# Swaps in a nanobody against a bacterial (R)-specific enoyl-CoA hydratase

The target was a bacterial (R)-specific enoyl-CoA hydratase: MNKNLSRFDALRIDDSASVTRSFDRQALRDWCQLAHIAAEWPEVPEPLIAGLFSYLLGEELPGHGTNYLKQHMQFHAPAQVDEPLTATVTVTRLRDDKALVNLETRCTGAGGRLICEGDALVLFQC

The starting nanobody, numbered sequentially along its chain, was: QVQLVESGGGLVQAGGSLRLSCAASGSISGFISIGWYRQAPGKQRELVAAIYTGGIIYYADSVKGRFTLSRDNAKNTVYLQMNSLKPEDTAVYYCNVELKRNYWGQGTQVTVSS

Co-folded model of the target and the binder:
């Protein structure tokens, strides 16, 4: 009988989503070519790591219909080629009147090494 | 400190138009959202229209196609153009700006007669 629950109303504080990925040398070369950068990079470019959060926010939590409003990231260590990187987003605040969601963003590497941390503010009208 | 002053409310017949203005004193750069809420008697305040940081504009389903939100940055003013007004649009309309905290105007009455 309840047919009007929104996907926003299903969100809870501390909901989280994660993905683990690595970037091989070919992925770094492809990115450098696309970005018109000639140098080989021994470390994963920060935009590729930020892409893991964009994937999570747009595909997993909150998912489709999410619009990025603000993002803050602080990098603590470089990520290496072929290193398994685990990106996690976690809901920290919900404001249903404006359809706003705050999330913590965090990426760790091998052995739990902290690569970056930050937060995101998104609009989720679903 | 931000102060918000609404104007443009009044009495209008159904099908008519009104333009609400909200003049802000102080800087609103870095806003999260700027917009209008309304509250009808006995109902909860609801979001009518908002501009979010980055330029996304929201309209409540009940006003889509009839209301238009806009800004004049030089005058530090936000406008709500309300066309094809209906009696159900009768409410007190409040300007809201969110920065680190929420700022509210005092409200302006809109009354739509049948």
């Amino acid at each position: 009988m309840n047919k009007n629950l929104s996907r926003f109303d299903a969100l809870r504080i501390d909901d989280s989503a994660s993905v683990t990925r690595s970037f091989d040398r070919q992925a770094l070369r492809d990115w450098c070519q696309l970005a018109h950068i000639a140098a080989e990079w021994p470390e994963v470019p920060e935009p590729l790591i930020a892409g893991l959060f964009s994937y999570l926010l747009g595909e997993e939590l909150p998912g489709h219909g999410t619009n990025y409003l603000k993002q803050h990231m602080q990098f603590h260590a470089p990520a290496q080629v072929d290193e398994p990187l685990t990106a996690t987003v976690t809901v920290t605040r919900l404001r249903d009147d404006k359809a706003l969601v705050n999330l913590e963003t965090r990426c760790t590497g091998a052995g739990g090494r902290l690569i970056c941390e930050g937060d995101a503010l998104v609009l989720f009208q679903c | 400190q931000v102060q918000l002053v609404e104007s443009g409310g009044g009495l209008v017949q159904a099908g008519g138009s009104l333009r609400l203005s909200c003049a802000a004193s102080g800087s609103i750069s870095g806003f999260i959202s700027i917009g209008w809420y309304r509250q009808a008697p006995g109902k909860q305040r609801e979001l009518v229209a908002a501009i979010y940081t980055g330029g996304i504009i929201y309209y409540a389903d009940s006003v889509k196609g009839r209301f238009t939100l806009s800004r004049d940055n030089a005058k530090n003013t936000v406008y709500l153009q309300m066309n094809s007004l209906k009696p159900e649009d009768t409410a007190v309309y409040y300007c809201n700006v969110e920065l680190k905290r929420n700022y509210w105007g005092q409200g302006t009455q809109v009354t739509v007669s049948s």

All structures and binding effects described here came from computational prediction, not from experiment.

## Round 1: Glu98Lys

The CDR3 swap Glu98Lys was predicted to weaken binding greatly. Binder Glu98 had formed salt bridges with target Arg95 and Lys98, whereas the variant could not be placed reliably on the target. Reversing the charge probably turned attraction into repulsion. The starting design remained the template, the best design so far.

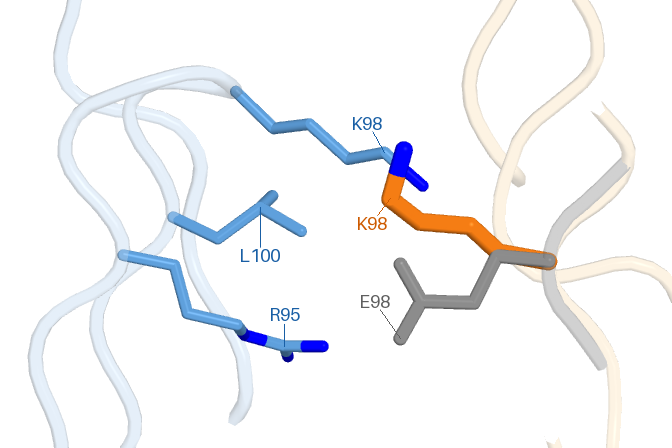
Glu98Lys overlaid on the template's pose, with the old side chain gray, the new one orange, and target Arg95, Lys98 and Leu100 blue. In every panel, a dashed line is a polar contact in that particular model; the discussion ignores those that don't recur across predictions.

## Round 2: Ile57Thr

Predicted affinity was higher with Ile57Thr in CDR2, and the swap entered the template. Neither side chain touched the target consistently, although binder Tyr52 gained a contact with target Lys98. Any benefit was presumably indirect, perhaps through the positioning of CDR2.

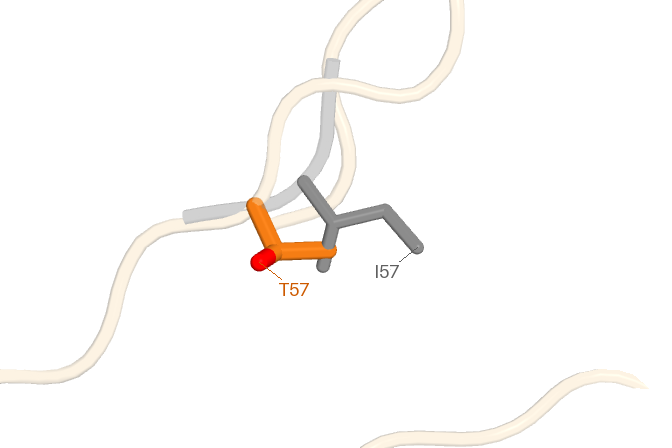
Ile57Thr, with no target residue near enough to be drawn.

## Round 3: Ile32Tyr

Ile32Tyr in CDR1 was computed to be strongly unfavorable. Binder Ile32 had rested against target Leu121, and the variant had no dependable binding pose. The larger, more polar tyrosine may have fitted this aliphatic contact poorly.

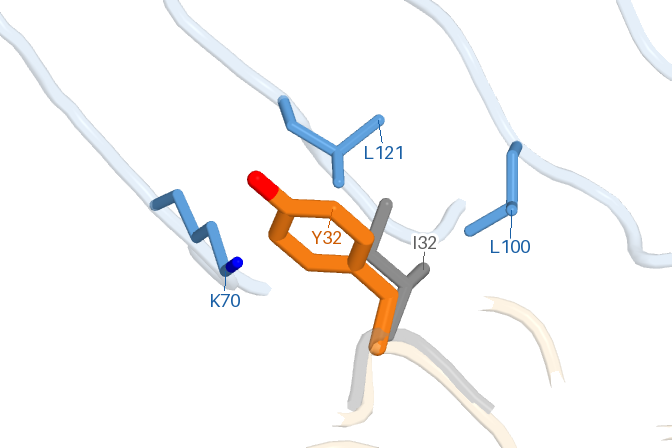
Ile32Tyr superimposed on the template's pose, near target Lys70, Leu100 and Leu121.

## Round 4: Ile56Arg and Asn102Ser

Together, Ile56Arg and Asn102Ser gave much lower predicted affinity. Binder Ile56 had lain against target Asn67 and Leu123, while binder Asn102 hydrogen-bonded to target Lys98. Arginine may have suited the partly hydrophobic surface badly, and serine may have been too short to reach the lysine. No clear pose emerged, and the effects could not be separated.

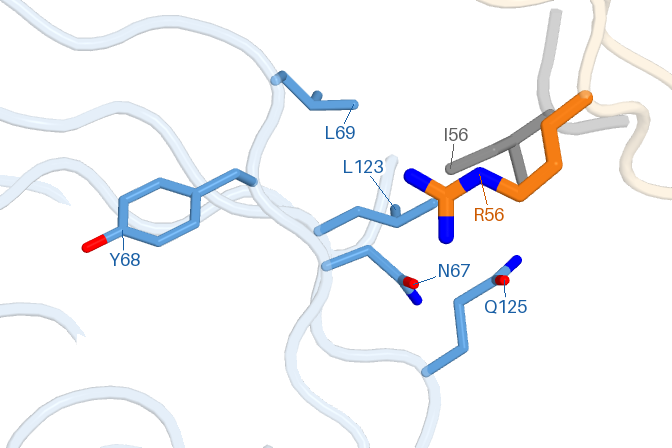
Ile56Arg overlaid on the template's pose, beside target Asn67, Leu69 and Leu123.

## Round 5: Glu98Tyr

Glu98Tyr was predicted to weaken binding sharply. Tyrosine could not reproduce the glutamate's salt bridges to target Arg95 and Lys98, and the binder's placement became uncertain. Because a neutral residue fared badly here as lysine had, the negative charge itself appeared to matter.

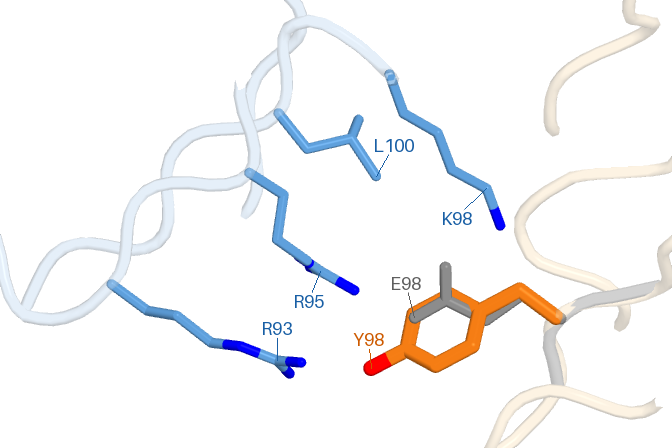
Glu98Tyr set on the template's pose, with target Arg93, Arg95, Lys98 and Leu100.

## Round 6: Tyr52Arg and Tyr58His

The CDR2 pair Tyr52Arg and Tyr58His was computed to be highly unfavorable. Binder Tyr52 had nestled among target Leu69, Lys98, Leu100 and Leu123 and hydrogen-bonded to the backbone of that lysine. Binder Tyr58 had only grazed target Gln125. The variant yielded no convincing complex, plausibly because a charge replaced an aromatic ring among leucines, though neither swap was tested alone.

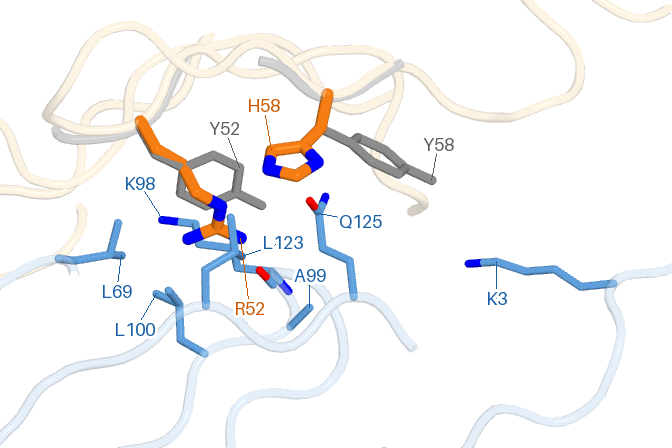
Tyr52Arg and Tyr58His on the template's pose, with target Leu69, Lys98, Leu100, Leu123 and Gln125.

## Round 7: Ser33Arg, Ile56Leu and Tyr58Lys

Predicted affinity was far lower with Ser33Arg, Ile56Leu and Tyr58Lys. Binder Ser33 in CDR1 had touched and hydrogen-bonded to target Lys98, so an arginine there may have been repelled. The other swaps altered side chains facing target Asn67, Leu123 and Gln125. Without a trustworthy pose, the cause stayed unresolved.

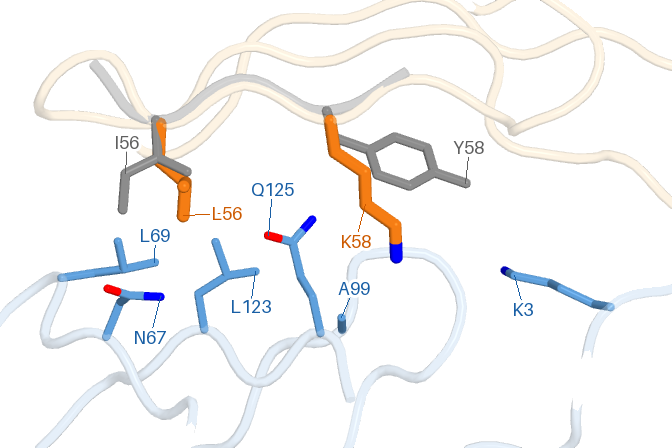
Ile56Leu and Tyr58Lys on the template's pose, near target Asn67, Leu123 and Gln125.

## Round 8: Ser33Tyr, Ile56Thr and Glu98Phe

Combining Ser33Tyr, Ile56Thr and Glu98Phe was predicted to weaken binding severely. Binder Ser33 and Glu98 had been polar partners of target Lys98, and threonine offered less hydrophobic surface than isoleucine to target Leu123. The variant's pose was poorly defined. Judging from the single swaps at binder position 98, losing the carboxylate could have sufficed.

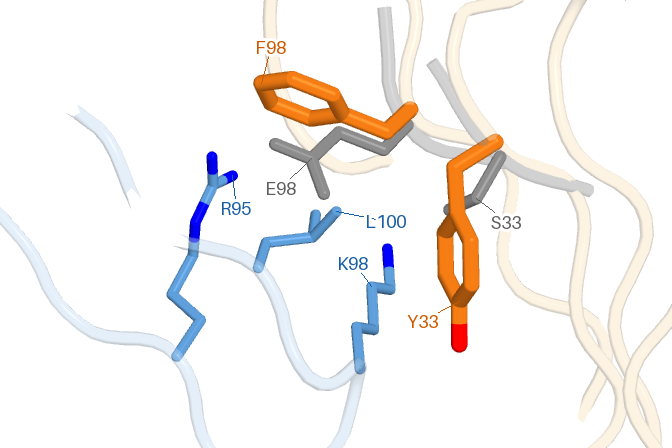
Glu98Phe and Ser33Tyr on the template's pose, facing target Arg95, Lys98 and Leu100.

## Round 9: Gly30Asn, Ser33Ala and Tyr52Lys

Gly30Asn, Ser33Ala and Tyr52Lys were jointly computed to be very unfavorable. The backbone of binder Gly30 had hydrogen-bonded to target Lys70. Alanine removed the hydroxyl that had engaged target Lys98, and lysine replaced the ring that had covered the target's leucines. No reliable pose remained to distinguish these effects.

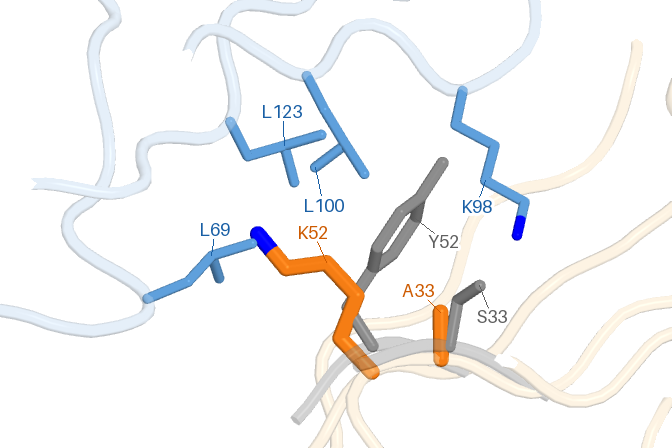
Tyr52Lys and Ser33Ala on the template's pose, among target Leu69, Lys98, Leu100 and Leu123.

## Round 10: Ser33Thr, Tyr52Asp and Thr53Arg

With Ser33Thr, Tyr52Asp and Thr53Arg, predicted affinity was much lower. Threonine preserved a hydroxyl at binder position 33, but aspartate brought a charge to the leucine patch. Binder Thr53 had leaned on target Leu69 and Lys70, where arginine risked repulsion. Either new charge might explain why the variant found no definite placement.

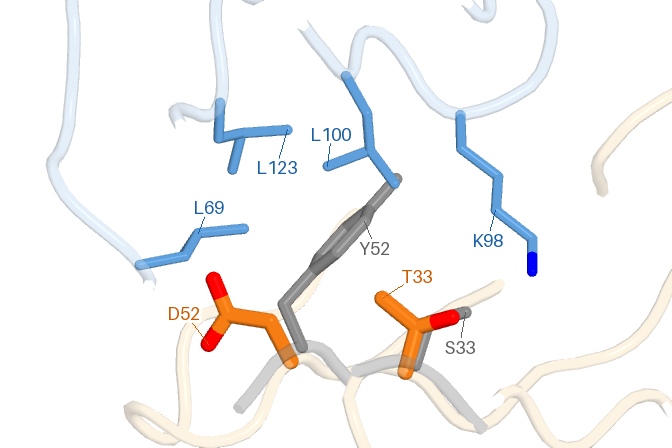
Tyr52Asp and Ser33Thr on the template's pose, with target Leu69, Lys98, Leu100 and Leu123.

## Round 11: Ile56Tyr and Tyr58Pro

Ile56Tyr with Tyr58Pro was predicted to weaken binding markedly. Tyrosine may have crowded target Asn67 and Leu123, where isoleucine had fitted. Proline, which lacks a backbone NH, may have distorted the binder strand near target Gln125. The modelled complex was too uncertain to confirm either idea.

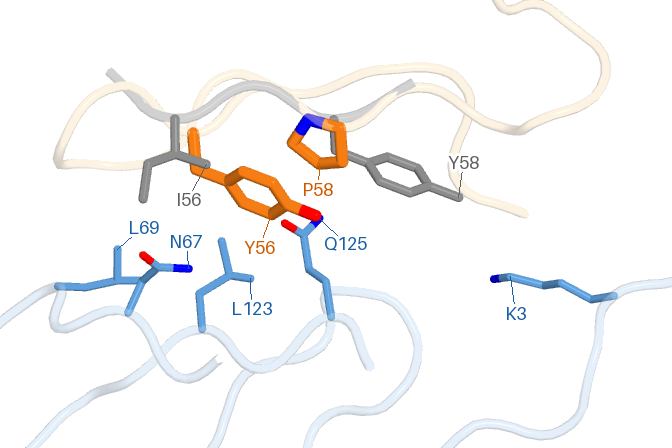
Ile56Tyr and Tyr58Pro on the template's pose, beside target Asn67, Leu123 and Gln125.

## Round 12: Ser33Leu, Thr53Ser and Glu98Asn

The set Ser33Leu, Thr53Ser and Glu98Asn was computed to be strongly unfavorable. It removed a hydroxyl facing target Lys98, a methyl group near target Leu69 and Lys70, and the charge paired with target Arg95 and Lys98. No credible pose resulted. This was consistent with a need for the acid, although the round did not isolate it.

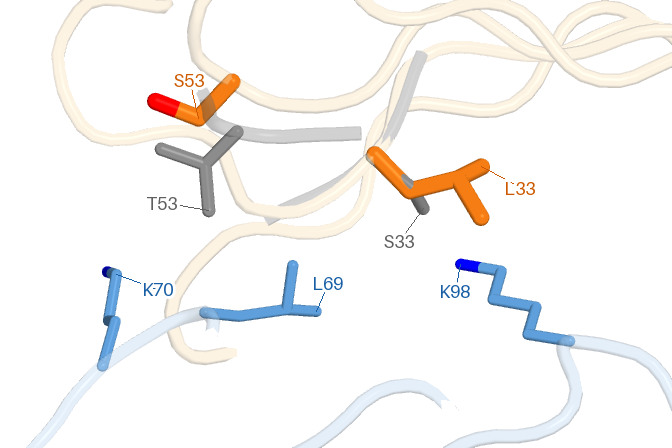
Thr53Ser and Ser33Leu on the template's pose, near target Leu69, Lys70 and Lys98.

## Round 13: Gly30Asn

On its own, Gly30Asn in CDR1 was predicted to strengthen binding, and it joined Ile57Thr in the template. The glycine's backbone hydrogen bond to target Lys70 gave way to a glancing contact, so the contacts did not explain the gain. The result suggested that the loss in round 9 arose from the accompanying swaps.

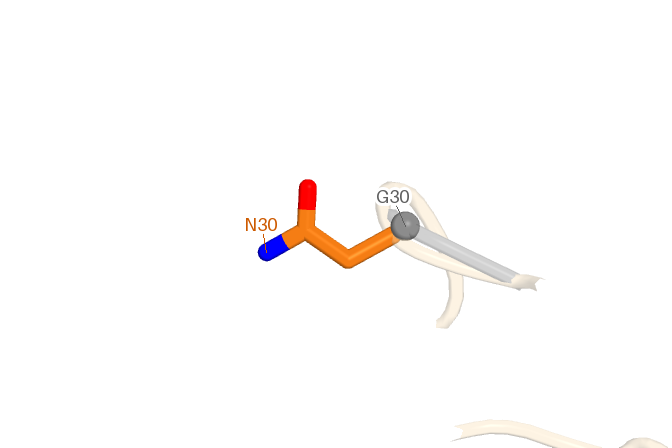
Gly30Asn, with no target residue within drawing range.

## Round 14: Tyr58Val

Predicted affinity was lower with Tyr58Val, which was not kept. Valine made firmer contact with target Gln125 than tyrosine had, but the binder's framework residue Tyr37 lost a hydrogen bond to target Asp97. A nonpolar contact with a polar glutamine may have been poor compensation.

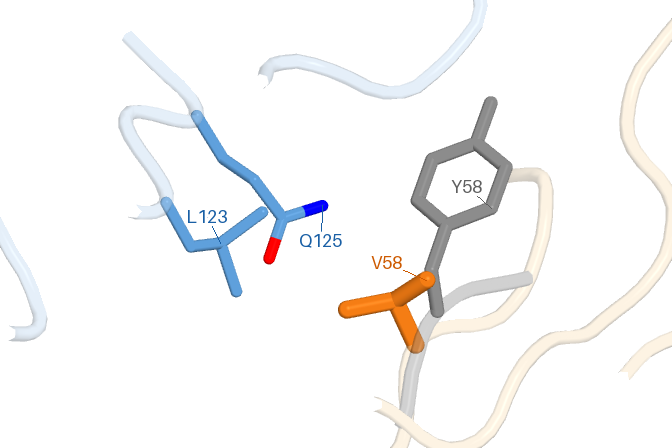
Tyr58Val beside target Leu123 and Gln125.

## Round 15: Ser33Phe, Ile56Leu and Asn96Ser

Ser33Phe, Ile56Leu and Asn96Ser were computed to be favorable together, and all passed into the template. Binder Phe33 lay against target Lys98 in place of the serine's hydrogen bond, while Leu56 retained the contacts with target Asn67 and Leu123. In CDR3, Ser96 lacked the asparagine's hydrogen bond to target Lys98. Binder Tyr37 also lost touch with that lysine, and binder Ile32 gained contact with target Lys70.

An aromatic ring can sit well along a lysine side chain, which may have offset the lost bonds, but no single swap could be credited.

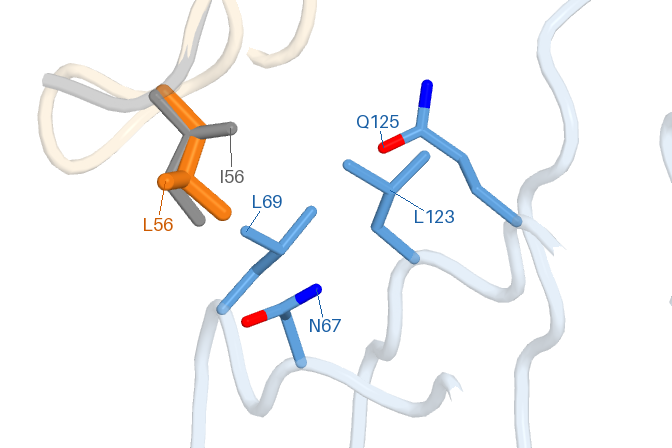
Ile56Leu with target Asn67, Leu69, Leu123 and Gln125.

## Round 16: Tyr58Ser and Asn102Asp

Tyr58Ser and Asn102Asp gave higher predicted affinity, and both were kept. Binder Ser58 hydrogen-bonded to target Gln125, whereas tyrosine had merely brushed it and target Met1. In CDR3, Asp102 turned a hydrogen bond with target Lys98 into a salt bridge. Either or both may have outweighed the lost contact between binder Ile32 and target Leu121.

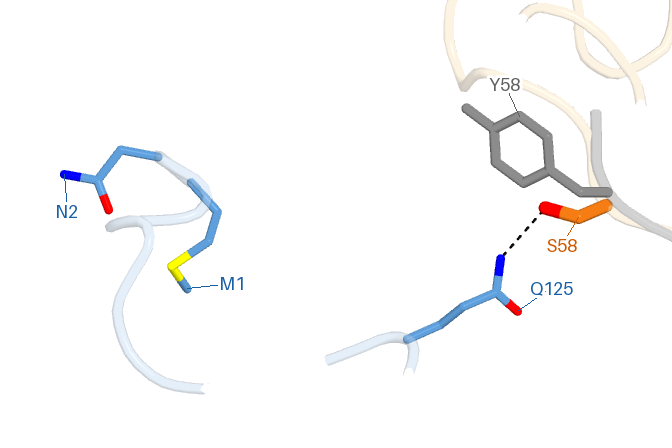
Tyr58Ser near target Met1, Asn2 and Gln125.

## The design with Gly30Asn, Ser33Phe, Ile56Leu, Ile57Thr, Tyr58Ser, Asn96Ser and Asn102Asp

The best design overall came from round 16: QVQLVESGGGLVQAGGSLRLSCAASGSISNFIFIGWYRQAPGKQRELVAAIYTGGLTSYADSVKGRFTLSRDNAKNTVYLQMNSLKPEDTAVYYCSVELKRDYWGQGTQVTVSS

Its predicted affinity was far higher than that of the starting nanobody, and its interface was modelled with moderate confidence.

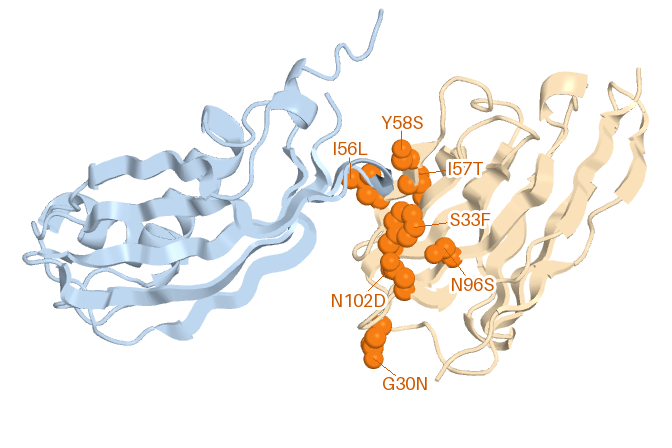
The whole final complex, with the target pale blue, the binder pale orange and side chains that differ from the start as orange spheres.

The predictions favored acidic CDR3 residues opposite the target's basic patch, with binder Glu98 pairing with target Arg95 and Lys98, and binder Asp102 and Phe33 also engaging that lysine. They favored tyrosine at binder position 52, covering target Leu69, Leu100 and Leu123 while hydrogen-bonding to the Lys98 backbone, and an aliphatic residue at position 56 against target Asn67 and Leu123. Binder Ile32 and Thr53 supported the interface at target Lys70, and binder Tyr37 and Ser58 supplied hydrogen bonds to target Asp97 and Gln125, respectively.

Single swaps argued against removing the acid at binder position 98, and against tyrosine at 32 or valine at 58. With less certainty, because these came only in combinations, the predictions also disfavored charged residues at 52, arginine at 33, 53 or 56, and proline at 58.